# Fitting an Antibody to a Mixed Polar and Nonpolar Site

Nonpolar side chains gain from being buried, whereas amides and charged groups need new partners for the water they give up. A binder had to meet both demands on this target, a sequence from an LLM class flavin-dependent oxidoreductase, possibly a single domain. The site combined helical leucines, a tyrosine and glutamates with an asparagine-rich loop.

Target sequence: MTWKNEIKSILVKENISMNELNNLMNEYNNKNNTVENLRQKINNETMKYSEILTIANLIGYEVVWKKKEK

Starting antibody Fv: VH: EVQLVESGGGLVQPGGSLRLSCAASEFTLSKYFMSWVRQAPGKGLEWVSVIFTLGGTQYADSVKGRFTISRDNSKNTLYLQMNSLRAEDTGVYYCARLKRGTFDYWGQGTLVTVSS VL: DIQMTQSPSSLSASVGDRVTITCQASQDISSYLNWYQQKPGKAPKLLIFDATKLQTGVPSRFSASGSGTDFTFTISSLQPEDIATYYCHQSDEFPYTFGQGTRLEIK

This is the structural model for those sequences.
Amino acid sequence: MTWKNEIKSILVKENISMNELNNLMNEYNNKNNTVENLRQKINNETMKYSEILTIANLIGYEVVWKKKEK
Amino acid sequence: EVQLVESGGGLVQPGGSLRLSCAASEFTLSKYFMSWVRQAPGKGLEWVSVIFTLGGTQYADSVKGRFTISRDNSKNTLYLQMNSLRAEDTGVYYCARLKRGTFDYWGQGTLVTVSS
Amino acid sequence: DIQMTQSPSSLSASVGDRVTITCQASQDISSYLNWYQQKPGKAPKLLIFDATKLQTGVPSRFSASGSGTDFTFTISSLQPEDIATYYCHQSDEFPYTFGQGTRLEIK
């Protein structure tokens, strides 16, 4: 499962629109990026991992690494 | 007019706990990023914590694991639970509204003194 | 973490003087730099945001400039009510950090 599918799934589950997420990202980063810019970064998978962690933190999630068992 | 009123400061021994409150009026607290910022006596400002509009939080390294920022939207009130207090936590604690990277409204602060 | 270094730590000037305070960031923060005034016994007050923009209601004798790592705050003609400590604050990334402050006095 790709990270973009995970984020989109969480946004649907939490009823968070792309516009709301864009507003949060802009507020966090003190920027004025368009919602289309954000949508393209998610869809094209051009976000840095640090940006993905920021999204998770803003919406009250944390990203964890779990060591696989055999 | 936007107002933030902190309360709950006082004298506490090292290792003790204290809960600060910040009552907001004339705006909906949950629609803004909200922070605690502290100032040790005669010293500068130190950012402590932020709570984001959807409930995520971040903390300064110096307080991580010991302090918890939270809010009660029905009371329009921000909280800071402070555990395992140390002398270096002594200072005035300000509640501040965060908008576009700026602290545009501040309370008058509440004094926390951690002393044996 | 981004360290903010203010100069000078304290400053004494006469009414009518031009006062300049500098702030240096340990890394490029673009224009994500703000200035606050704190009068004795009071909470800080936002004066300047985005490095150069005056907050509403702030007198025009206050100004600021800079981008990247070097920032300057200026009071063009010092007034008695400007006695305060001034702080720069970077808002490029968490943890947000402040300069150590510049205490301004009238001599």

All structures and binding changes were predicted by computation, and none was confirmed by measurement. Numbering is sequential along each chain. H: and L: mark the antibody's heavy and light chains, and unprefixed residues belong to the target.

In the starting model, H:F33, H:F52 and H:L54 covered a largely nonpolar patch that included L24, Y28, L58 and I59. H:Q58 hydrogen-bonded to N57, while H:R100, L:Y32 and L:D50 engaged the loop around N30. Each mutant was built from and compared with the baseline, the best design up to that point.

## 1. H:F33N, L:Y32L and L:Y96T

With H:F33N, L:Y32L and L:Y96T, the binder was predicted to hold the target far less firmly. H:F33 had rested against L24, E27, Y28 and L58, L:Y32 had hydrogen-bonded to the N30 backbone, and L:Y96 had grazed Y28. The mutant could not be placed reliably on the target. Removing three aromatic rings together may have cost too much contact surface, but no single mutation could be blamed.

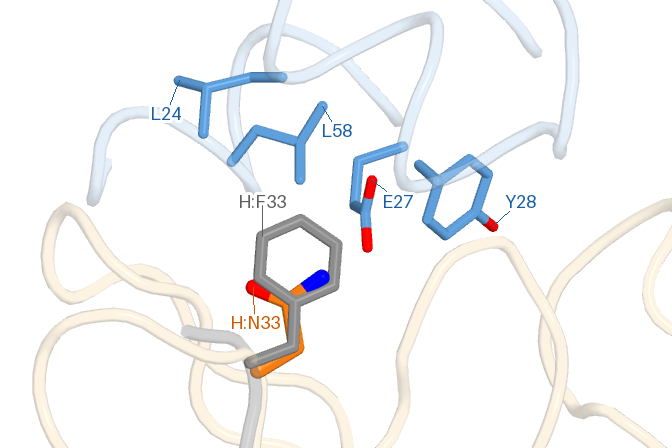
H:F33N beside L24, E27, Y28 and L58, with the old side chain in gray, the new one in orange and target residues in blue. Only one of the repeated predictions is pictured each time, with dashes for its possible hydrogen bonds; the text counts only contacts that most of the models share.

## 2. H:F52Y and L:Y32K

In simulations of the complex, the H:F52Y, L:Y32K mutant was predicted to bind more favorably than the baseline. In CDR-H2, tyrosine kept the ring contacts with Y28, N57 and L58 and added a hydrogen bond to N57, a natural fit where nonpolar surface meets an amide. In CDR-L1, lysine gave up the contacts with N30 and bonded to the N29 backbone. Either mutation could have supplied the gain, and both entered the baseline.

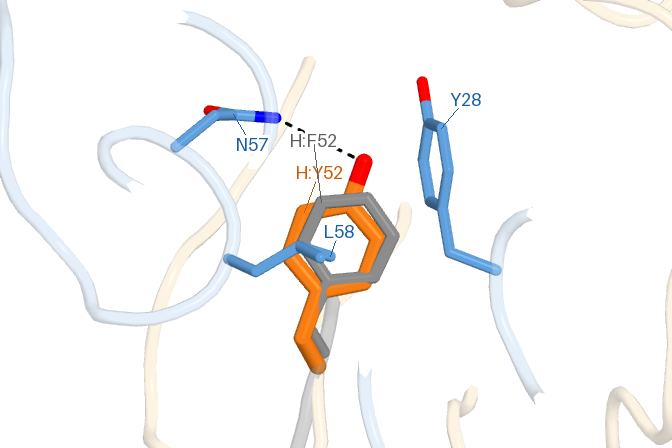
H:F52Y beside Y28, N57 and L58.

## 3. H:G56L, H:R100H and L:F94Y

Introducing H:G56L, H:R100H and L:F94Y greatly impaired predicted binding, and no dependable binding geometry emerged. H:R100, in CDR-H3, had hydrogen-bonded to N30, N32 and the K31 backbone, a span probably beyond the shorter histidine. H:G56 had lain beside residues N57 to G60, where leucine might not fit, and L:F94 had leaned on Y28. The baseline stood.

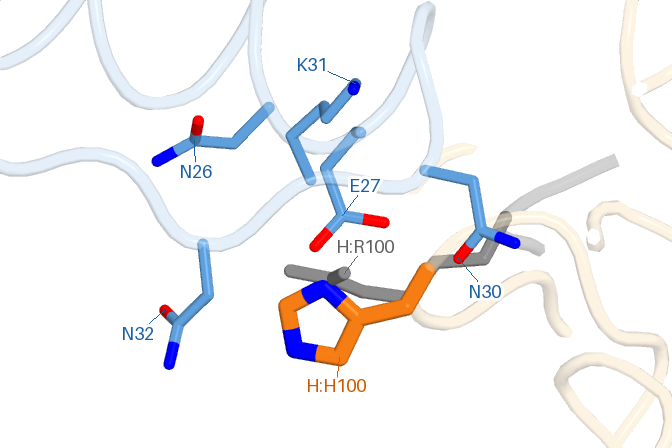
H:R100H beside N26, E27, N30, K31 and N32.

## 4. H:L29F, H:R100Q and L:E93D

With H:L29F, H:R100Q and L:E93D, the modelled binder held the target less firmly and was set aside. Glutamine bonded to the N26 and K31 backbones but lost arginine's hydrogen bonds to N30 and N32. Elsewhere, new backbone bonds formed, while the bonds from H:Y52 to N57 and L:D50 to N30 disappeared. Neither H:29 nor L:93 made steady target contact before or after, so losing arginine was the likeliest cause.

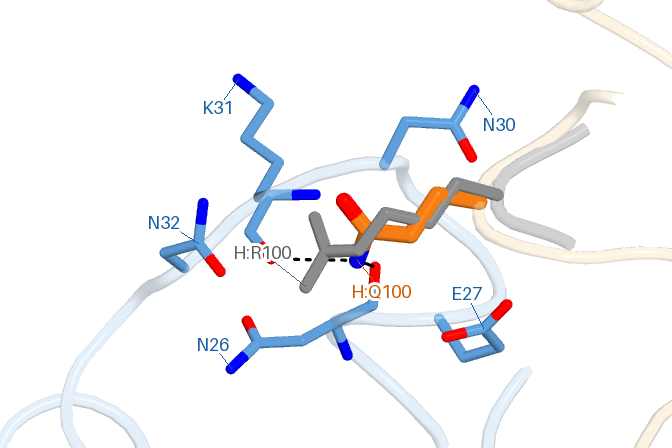
H:R100Q beside N26, E27, N30, K31 and N32.

## 5. H:Y32H and H:R100Q

The H:Y32H, H:R100Q mutant was computed to bind less favorably than the baseline, which was retained. Position H:32 stayed clear of the target. This time glutamine hydrogen-bonded to E27 and remained against N30, but reached neither K31 nor N32. A second loss with a different companion mutation suggested that a neutral amide could not replace arginine's long, charged hydrogen-bond donor.

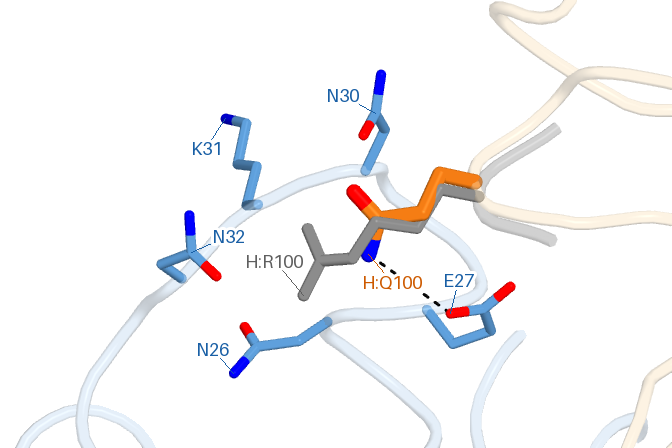
H:R100Q beside the target segment containing N26, E27 and N30 to N32.

## 6. H:L54V, H:G56L and H:R100E

Together, H:L54V, H:G56L and H:R100E severely impaired computed binding, leaving the complex without a credible arrangement. Valine shortened a side chain that had reached I16, L24 and I59, and leucine again added bulk at H:56. Glutamate put a negative charge near E27 and could not donate hydrogen bonds as arginine had. Any of these could have contributed, and none was kept.

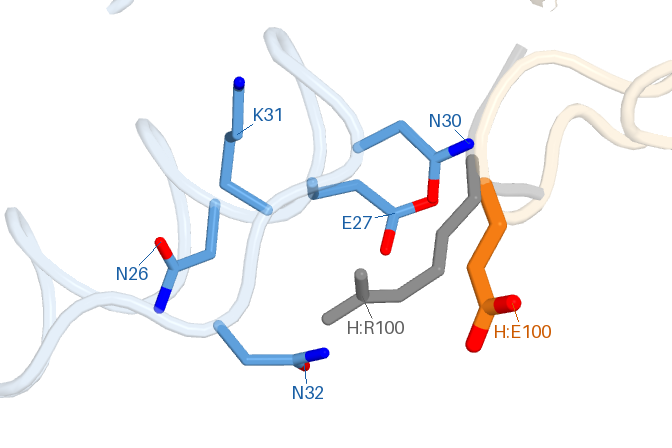
H:R100E beside N26, E27 and N30 to N32, with the mutant laid onto the earlier design's pose.

## 7. H:L54E, H:T57L and H:R100K

With H:L54E, H:T57L and H:R100K, the binder was expected to hold the target much less firmly, and the baseline remained. Its position on the target was too uncertain to assign contacts. A carboxylate among I16, L24 and I59 would probably be costly to bury. Lysine preserved the charge at H:100 but lacked arginine's branched tip, while H:T57 had only brushed N57.

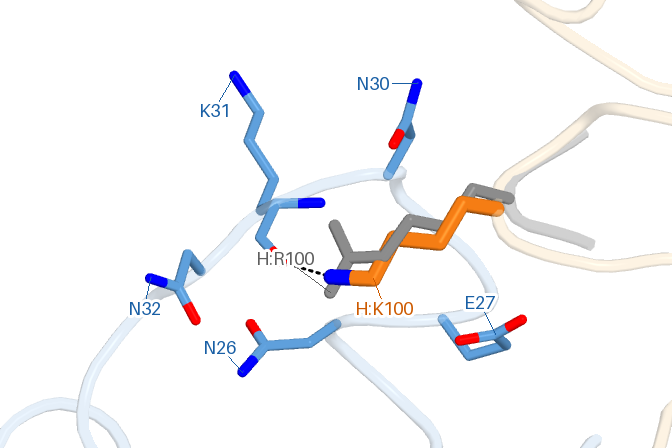
H:R100K beside N26, E27, N30, K31 and N32.

## 8. H:Y52I and H:K99Y

The H:Y52I, H:K99Y mutant was predicted to bind less favorably than the baseline and was discarded. Isoleucine retained contact with L58 but lost Y28 and N57, suggesting that a flat ring spanned this surface better. Position H:99 only skimmed E27 with either side chain. H:R100 also lost its side-chain hold on N30 and K31, and new contacts from H:Q58, L:K32 and L:S91 apparently did not compensate.

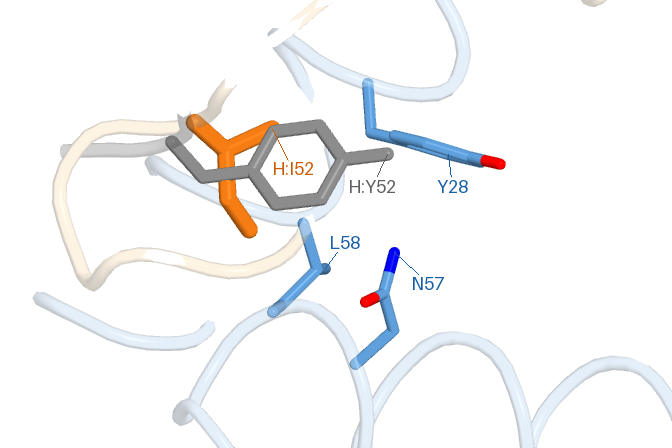
H:Y52I beside Y28, N57 and L58.

## 9. H:L98R, H:R100H and L:F94I

Introducing H:L98R, H:R100H and L:F94I impaired modelled binding, so the baseline was unchanged. Histidine kept only the main-chain hydrogen bond to E27. The new arginine at H:98, where leucine had scarcely met E27, bonded to the Y28 backbone but did not restore the loop contacts. L:I94 made little contact with Y28, and H:Y52 lost its bond to N57. A nearby arginine thus seemed no substitute for one at H:100.

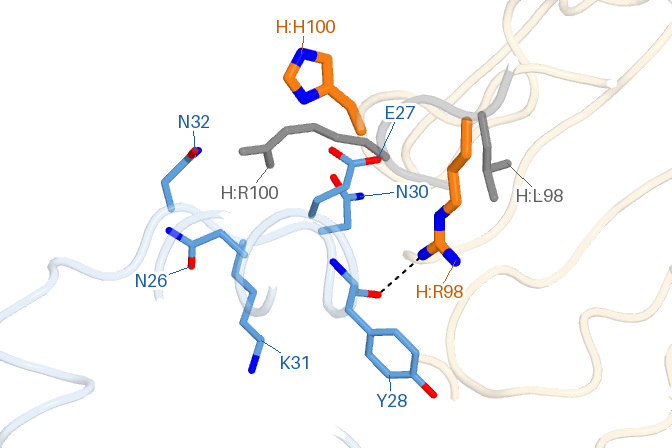
H:R100H and H:L98R beside N26, E27, Y28 and N30 to N32.

## 10. H:Y52L, H:R100K and L:K32Y

With H:Y52L, H:R100K and L:K32Y, the binder was predicted to hold the target less firmly, and the mutant was dropped. Leucine still touched Y28, N57 and L58 but had no hydroxyl for N57. The restored L:Y32 regained its N30 contacts and met K31. Lysine at H:100 kept only the main-chain bond to E27, suggesting that positive charge alone did not secure the loop.

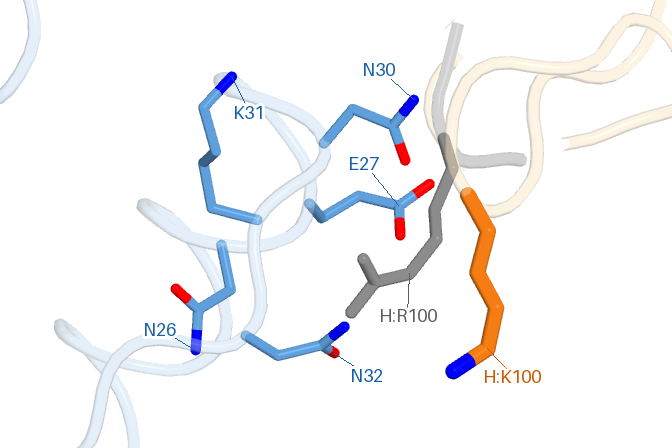
H:R100K beside the target segment containing N26, E27 and N30 to N32.

## 11. H:F33T and H:T102V

The H:F33T, H:T102V mutant was computed to bind more favorably and became the baseline. In CDR-H1, threonine surrendered the ring's contacts with E27 and Y28 and only grazed L24. Position H:102 made no steady contact in either form. However, H:Y52 now reached L24, and H:L54 added E20 and L21. The smaller residue may have let CDR-H2 settle against the helix, although the two mutations were not separated. The bonds from H:Y52 to N57 and L:D50 to N30 were lost, so neither appeared essential.

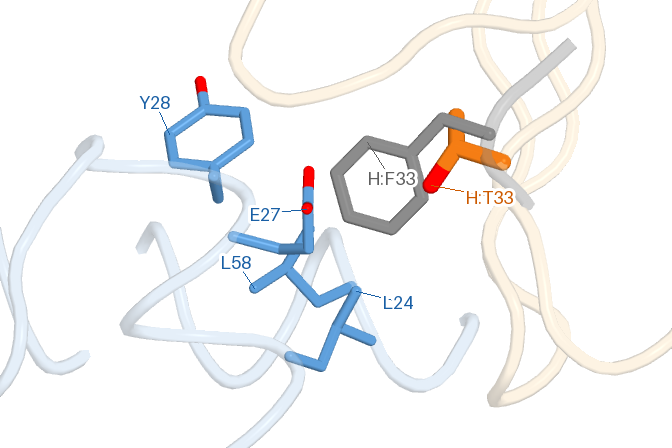
H:F33T beside L24, E27, Y28 and L58.

## 12. H:K99Y and H:G101F

Adding H:K99Y and H:G101F greatly impaired predicted binding, and the baseline stood. Phenylalanine contacted N26, E27 and N30 where glycine had made no steady contact, while H:Y99 lost lysine's faint touch on E27. H:T33 and H:Y52 also gained contacts with E27. Yet H:L54 left L21, H:G56 lost its backbone bond with L58, and H:Q58 lost its bond to N57. The new ring may have levered CDR-H2 out of position.

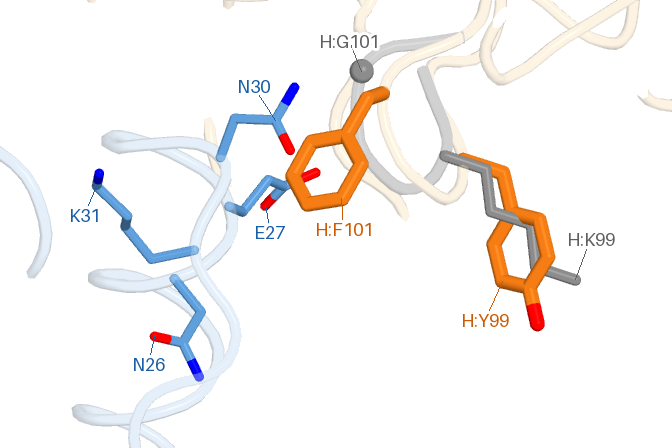
H:G101F and H:K99Y beside N26, E27, N30 and K31, with the old binder laid onto the new pose.

## 13. H:T53S, H:G55R and H:K99Y

With H:T53S, H:G55R and H:K99Y, the modelled binder held the target more firmly, and all three joined the baseline. Glycine had only skirted L58 to G60, whereas arginine formed a salt bridge with E14 and a hydrogen bond to its backbone. H:Y99 now lay against E27, and H:53 stayed marginal to L24. H:R100 lost its main-chain bond to E27, and L:F94 left Y28. The new charge pair was a plausible source of the gain, though not isolated. H:K99Y had also appeared in two mutants predicted to be weaker, leaving its own effect uncertain.

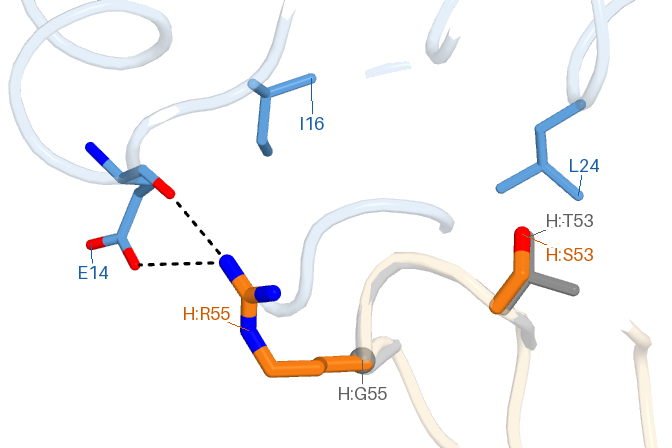
H:G55R and H:T53S beside E14, I16 and L24.

## 14. H:L54D and H:R100S

In simulations, the H:L54D, H:R100S mutant was predicted to bind far less favorably than the baseline and was not kept. No trustworthy complex was obtained. H:L54 had nestled among I16, E20, L21, L24 and I59, where aspartate would face nonpolar surface and a like charge. Serine was probably too short to bridge N30, K31 and N32, so both ends of the interface were likely compromised.

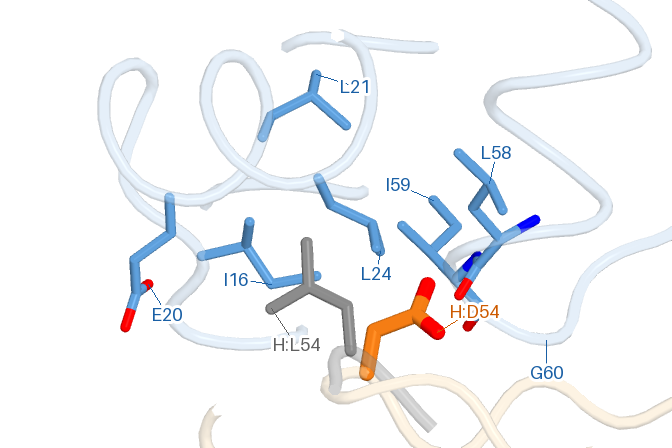
H:L54D beside I16, E20, L21, L24 and L58 to G60, with the mutant laid onto the earlier design's pose.

## 15. H:Y52N, H:G56D and H:T57L

Introducing H:Y52N, H:G56D and H:T57L severely impaired computed binding and left the binder's placement unresolved, so the baseline was retained. Asparagine removed the ring that had covered L24, Y28 and L58. H:G56 had paired backbone to backbone with L58, a close approach that aspartate might obstruct. H:T57 had been peripheral to N57, and the individual effects could not be distinguished.

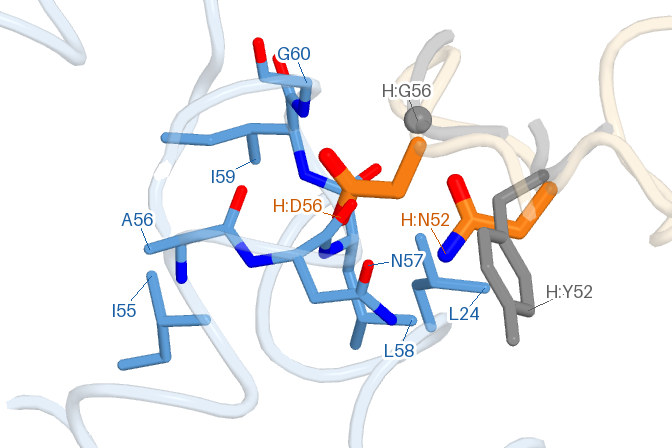
H:Y52N and H:G56D beside L24 and I55 to G60, with the mutant laid onto the earlier design's pose.

## The final design and what the target favored

The best design was mutant 13, carrying H:F33T, H:F52Y, H:T53S, H:G55R, H:K99Y, H:T102V and L:Y32K. It was predicted to bind far better than the starting antibody, and its interface was modelled with confidence.

Final sequence: VH: EVQLVESGGGLVQPGGSLRLSCAASEFTLSKYTMSWVRQAPGKGLEWVSVIYSLRGTQYADSVKGRFTISRDNSKNTLYLQMNSLRAEDTGVYYCARLYRGVFDYWGQGTLVTVSS VL: DIQMTQSPSSLSASVGDRVTITCQASQDISSKLNWYQQKPGKAPKLLIFDATKLQTGVPSRFSASGSGTDFTFTISSLQPEDIATYYCHQSDEFPYTFGQGTRLEIK

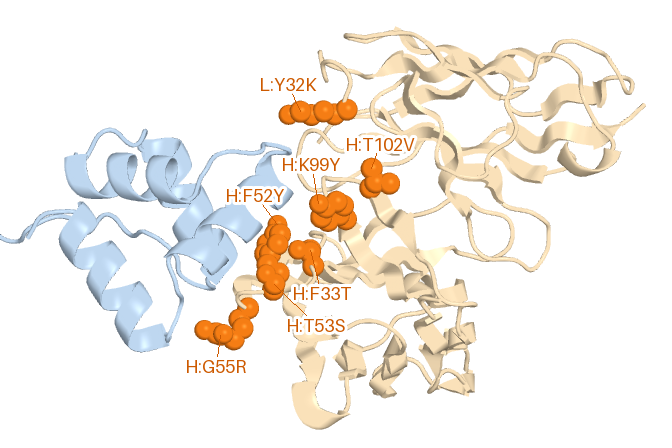
The final complex, with the target in pale blue, the binder in pale orange and side chains that differ from the start as orange spheres.

The predictions favored a nonpolar core with polar anchors around it. The core had an aromatic ring at H:52 over L24, Y28 and L58, and leucine at H:54 among I16, L21, L24 and I59. Glycine at H:56 allowed backbone pairing with L58, and glutamine at H:58 bonded to N57. Arginine at H:55 met E14, while arginine at H:100 tied together N30, K31 and N32. Threonine at H:33 and tyrosine at H:99, against E27, suited this arrangement.

Because every mutant combined mutations, the cautions remained inferences. The predictions disfavored replacing H:R100, even with lysine, removing the ring at H:52, and shortening H:54 or making it acidic. They also argued against leucine at H:57, side chains at H:56, and a bulky ring at H:101, where added contacts came with a looser modelled fit across CDR-H2.